# Editing a minibinder against a Porphyromonas serine protease

The target is a serine protease from Porphyromonas, or possibly one domain of it.

Target sequence: MTQKENSLRKTNRELFISSDDEPTASRGKVAFEDKDEKYVSAEFVAYPRTEVKKAKSTPRAIIPKNRPSMEAVIGEDERELVIPENFPFTAICALRIKTRTGATYIGTGYFVSPRVILTAGHCVYIHSAGGWAEAVEVSPARNGKDAPFGSVIAKKFYALDAWKKRQDSNSDFGIIVLPEDCPLGTRTGHFECKTLRLNADYKKHLLHISGYPGDKGGKQQWYMSGMGECQGRLLKYDIDTMGGQSGSPVWICVDGQYHAVGVHTMGNPNMGNFATRINRTIMKIVESIKKANP

Starting binder sequence: MKIKFKKYKKAKNKKELDKRIDLVLELIESGLDADDIIEFAKSNPGYTYEIDGNILLIFFDGQMIVEVKYNPKTKDVYNYDARKYE

Every structure and binding effect described here is predicted by computation, and none is measured in a laboratory.

## 1. Positions 22, 29, 30 and 77

What happens to affinity with the binder edits D to E at position 22, E to Y at 29, S to Q at 30 and V to E at 77? Predicted affinity decreases, so the starting binder remains the parent sequence. Position 77 lies in a loop and the others in helix 1. Neither binder can be placed reliably on the target, so contacts cannot explain the decline.

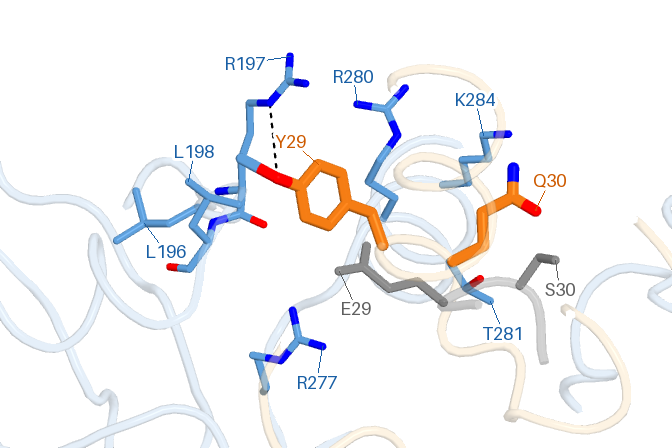
E to Y at position 29 and S to Q at 30, with old side chains gray, new ones orange and target residues, including R197, R280 and T281, blue. Here and below, any dashes link polar atoms that lie close in one sampled model; some don't hold up in repeat predictions, and the text doesn't count them.

## 2. Position 33

Can you tell whether D to E at position 33 damages binding? It likely does not: predicted binding holds, and the parent sequence stays. This loop edit lengthens the side chain while keeping its charge, and the binder's placement remains uncertain.

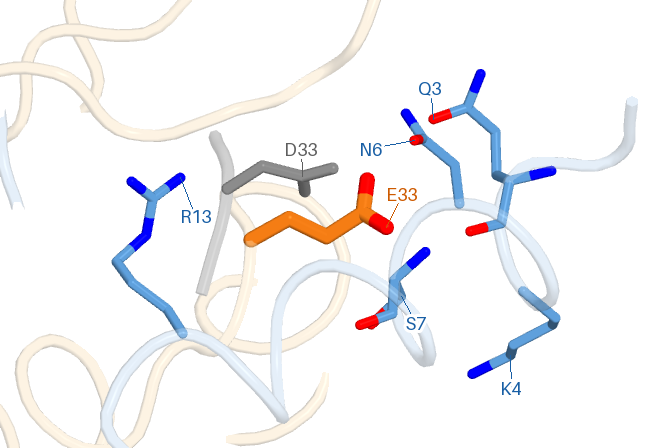
D to E at position 33, with target Q3, K4 and R13.

## 3. Positions 21 and 30

After I to T at position 21 and S to I at 30, does binding go down? No, it is predicted to go up, and both helix 1 edits enter the parent sequence. The binder now has a defined placement, with its T21 grazing target R197 and its I30 resting against target E14. Isoleucine offers more nonpolar surface than serine, which may help, but either edit could be responsible.

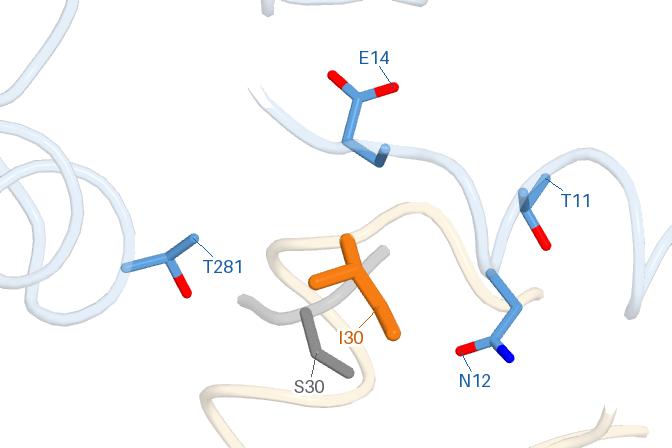
S to I at position 30, with target T11, N12, E14 and T281.

## 4. Position 83

How does R to V at position 83 affect affinity? Computed affinity increases, and the edit is kept. This loop residue only brushes target L198 before and after, but elsewhere binder E29 gains packing against target T281. Removing a positive charge may suit a target surface rich in arginine.

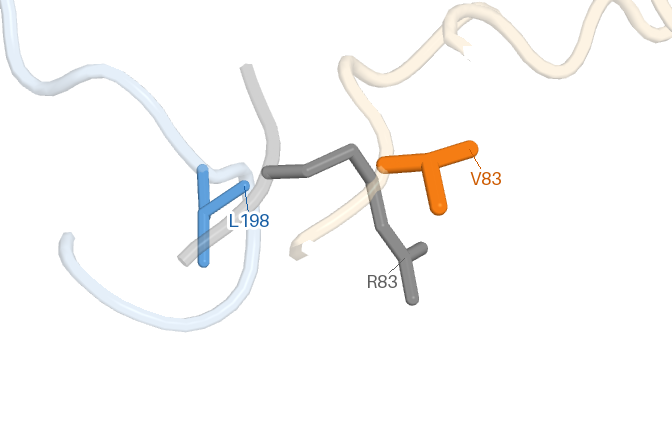
R to V at position 83, with target L198.

## 5. Position 43

Would S to A at position 43 harm the interface? No, binding is expected to hold, though the edit is not adopted. The helix 2 serine makes glancing contact with target M1, and alanine has no lasting partner, so the hydroxyl appears to contribute little.

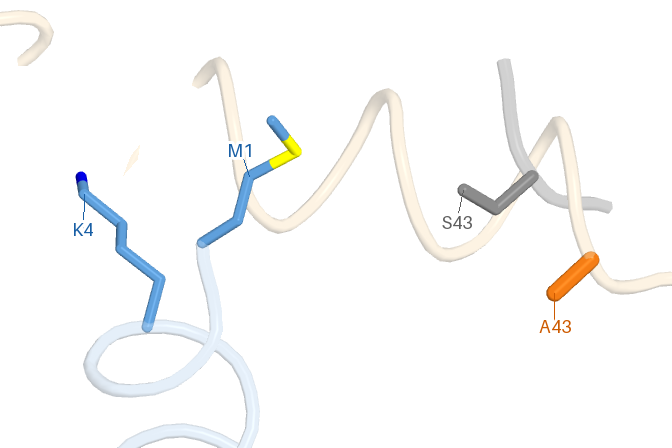
S to A at position 43, with target M1 and K4.

## 6. Positions 22 and 39

Does binding fall after D to N at position 22 and E to D at 39? Yes, predicted binding falls steeply, and the candidate is dropped. In helix 1, binder D22 forms salt bridges with target R197 and R280. Neutral asparagine still packs against R280 and hydrogen bonds to R197, but the salt bridges vanish and the binder shifts. Lost charge is the likelier cause, since position 39 in helix 2 has no stable contact in either form, although the edits are not tested separately.

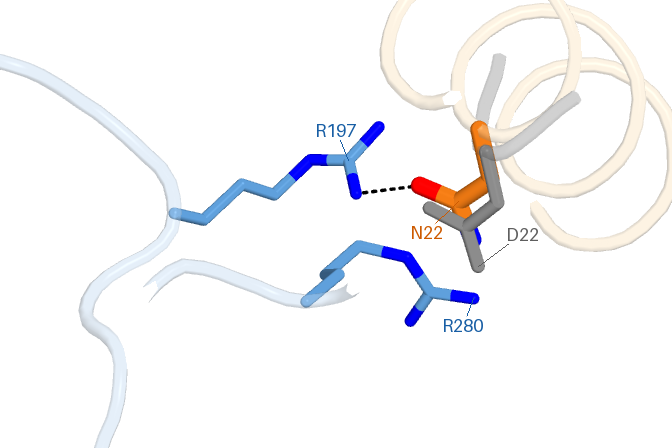
D to N at position 22, with target R197 and R280.

## 7. Positions 22 and 26

What is the effect of D to R at position 22 with E to Q at 26? Modelled affinity decreases sharply, and neither edit is kept. In the parent sequence, these helix 1 acids pair with target bases: D22 with R197 and R280, and E26 with K284. The candidate reverses one charge, erases the other and has no reliable placement. Together with the previous candidate, it suggests that this positive patch needs acidic partners.

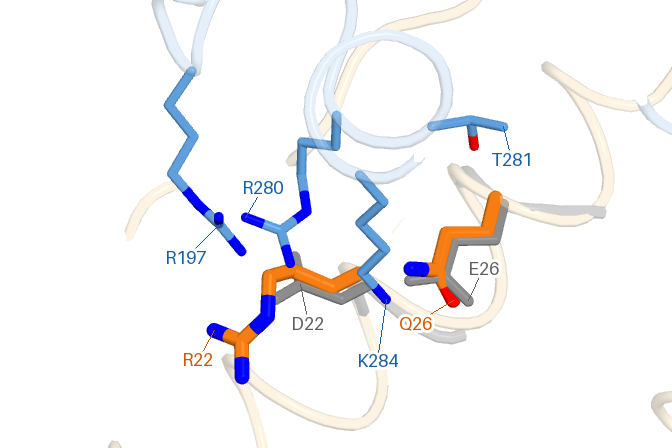
D to R at position 22 and E to Q at 26, overlaid on the earlier pose, with target R197, R280 and K284.

## 8. Position 80

Would you expect Y to F at position 80 to damage the interface? It likely does: predicted binding suffers badly, so tyrosine stays. Binder Y80, in strand 4, lies against target G232 and R233 and hydrogen bonds through its backbone to target N199. Phenylalanine lacks only the hydroxyl, yet no dependable bound arrangement emerges. The contacts do not explain why that group matters so much.

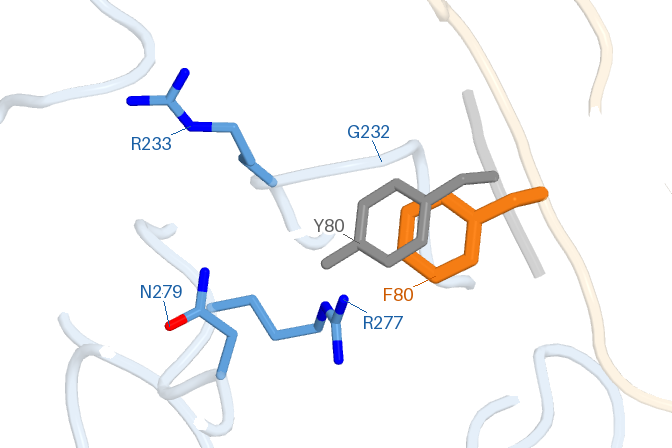
Y to F at position 80, with target G232, R233, R277 and N279.

## 9. Position 84

After K to I at position 84, does binding weaken? Yes, it is predicted to weaken greatly, and the edit is discarded. Either side chain in this loop packs against target L198, but the helix 1 contacts rearrange. Binder E29 trades its hydrogen bonds with target T281 for a salt bridge to target R280 and a hydrogen bond to that residue's backbone. Binder D22 stops packing against R280, while binder I30 settles against T281. This may be a poor exchange, though how the loop edit brings it about is unclear.

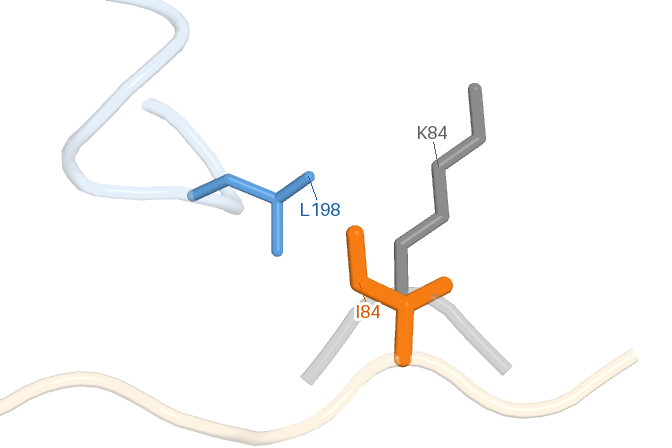
K to I at position 84, with target L198.

## 10. Position 29

What does E to L at position 29 do to affinity? Computed affinity drops heavily, so glutamate is retained. From helix 1, binder E29 packs against target N279 and T281, hydrogen bonds to the side chain and backbone of T281, and uses its own backbone to bond with target R233. With leucine, the binder's placement becomes uncertain, plausibly because a nonpolar side chain cannot supply the bonds to T281.

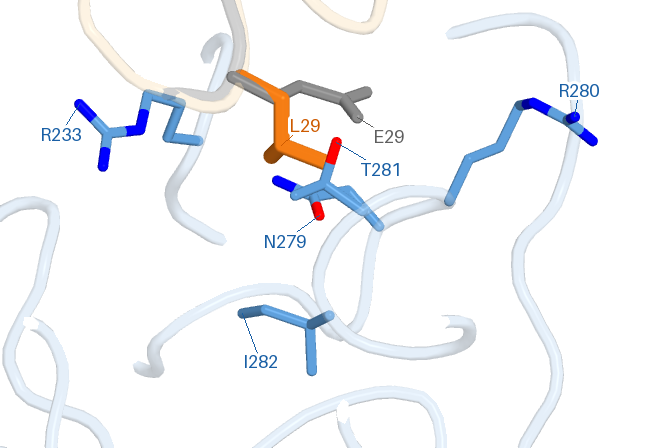
E to L at position 29, overlaid on the earlier pose, with target R233, N279 and T281.

## 11. Position 25

Can you say whether L to H at position 25 hurts the interface? It is predicted to benefit binding instead, and H25 joins the parent sequence. Neither residue at this helix 1 site holds a steady contact with the target, so the contacts leave the gain unexplained.

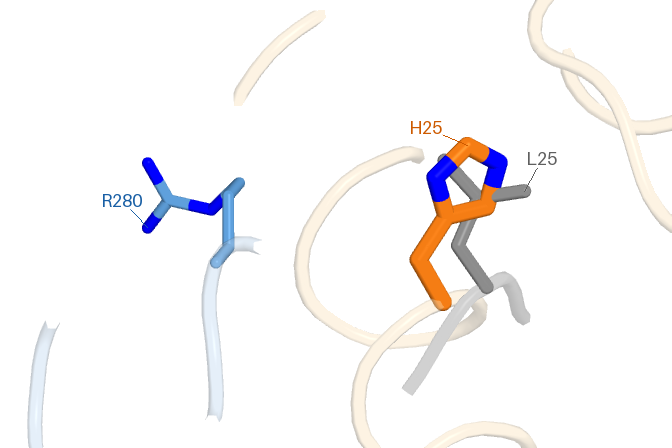
L to H at position 25, with target R280.

## 12. Positions 3, 20, 23 and 64

Does binding go down with I to L at position 3, R to Y at 20, L to E at 23 and M to L at 64? No, modelled binding goes up, and all four edits are carried forward. Position 3 is in a loop, 20 and 23 in helix 1, and 64 in strand 3. None engages the target consistently, before or after.

The binder shifts, however, and target R197 changes partners. It loses packing with binder D18 and its salt bridge with D22, while gaining packing with binder A82 and hydrogen bonds with Y85 and the V83 backbone. The benefit may come from this rearrangement, and no single edit can take the credit.

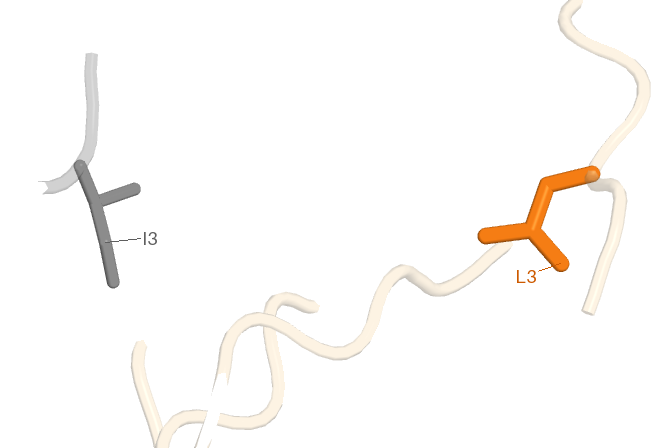
I to L at position 3, with the old binder overlaid on the new pose and no target residue near enough to draw.

## 13. Positions 28 and 43

How does affinity respond to I to N at position 28 with S to N at 43? Predicted affinity decreases greatly, and the parent sequence stands. Binder I28 only skims target R233 and binder S43 has no persistent contact, yet the candidate cannot be placed with confidence. Perhaps the nonpolar isoleucine supports helix 1 within the binder's fold, but the helix 2 edit could also contribute.

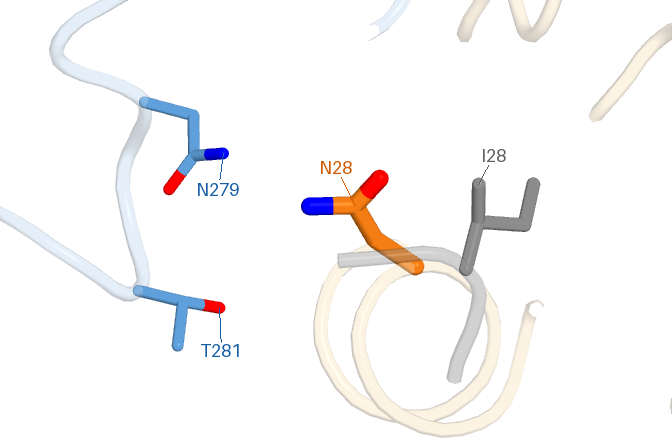
I to N at position 28, overlaid on the earlier pose, with target N279 and T281.

## 14. Position 39

Is E to Q at position 39 harmful to the interface? No, computed binding is about the same, and the parent sequence is unchanged. Neither side chain has a regular target partner, so this helix 2 charge seems dispensable.

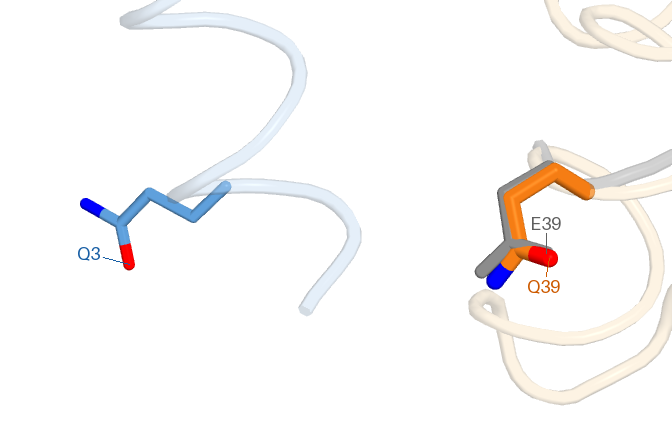
E to Q at position 39, with target Q3.

## 15. Position 80

After Y to E at position 80, does binding decline? Yes, the predicted decline is large, and the edit is rejected. Binder Y80 packs against target G232 and makes a backbone hydrogen bond to target N199, whereas the glutamate candidate finds no convincing placement. Since phenylalanine also fares poorly, this site may need the ring and hydroxyl together.

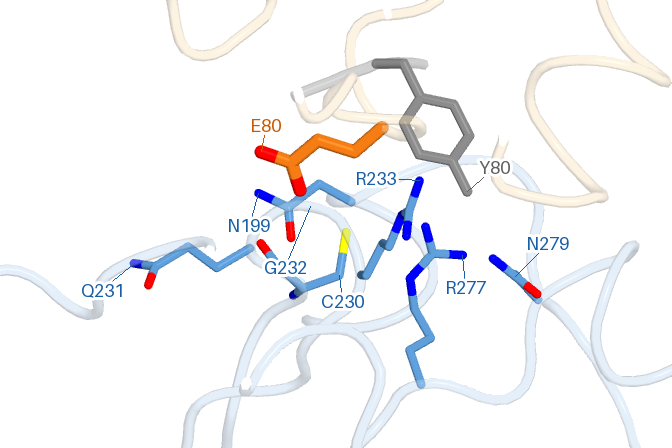
Y to E at position 80, with target N199, G232, R233 and R277.

## What the target wants from a binder

The best design is predicted to bind far better than the start, with a confidently modelled interface. Its edits give it L3, Y20, T21, E23, H25, I30, L64 and V83.

Final sequence: MKLKFKKYKKAKNKKELDKYTDEVHELIEIGLDADDIIEFAKSNPGYTYEIDGNILLIFFDGQLIVEVKYNPKTKDVYNYDAVKYE

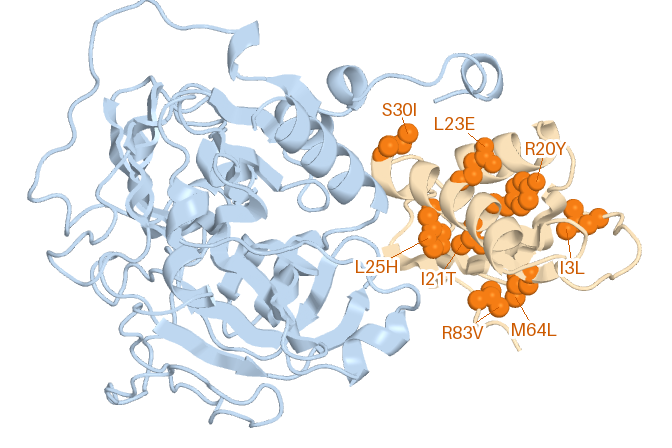
The whole final complex, with the target pale blue, the binder pale orange and side chains that differ from the start as orange spheres.

The predictions favor an acidic face on binder helix 1, where D18, D22 and E26 form salt bridges with target R197, R280 and K284, respectively. They also favor glutamate at binder position 29, hydrogen bonded to target T281. Beside it, the nonpolar binder I30 rests against target L15.

Strand 4 and the following loop carry the rest of the modelled interface. Binder N79, Y80 and D81 hydrogen bond with target N199, and N79 and Y80 also meet target G232. Binder A82, the V83 backbone and Y85 gather around target R197, while binder K84 packs against target L198. Among the side chains tried here, the predictions prefer tyrosine at 80, valine at 83 and lysine at 84.

They disfavor neutralizing or reversing the helix 1 acids at 22 and 26, placing leucine at 29 or isoleucine at 84, replacing Y80 even with phenylalanine, and introducing asparagines at 28 and 43 together. Mild edits at 33, 39 and 43 make little predicted difference, but other positions without steady target contacts can still improve computed binding.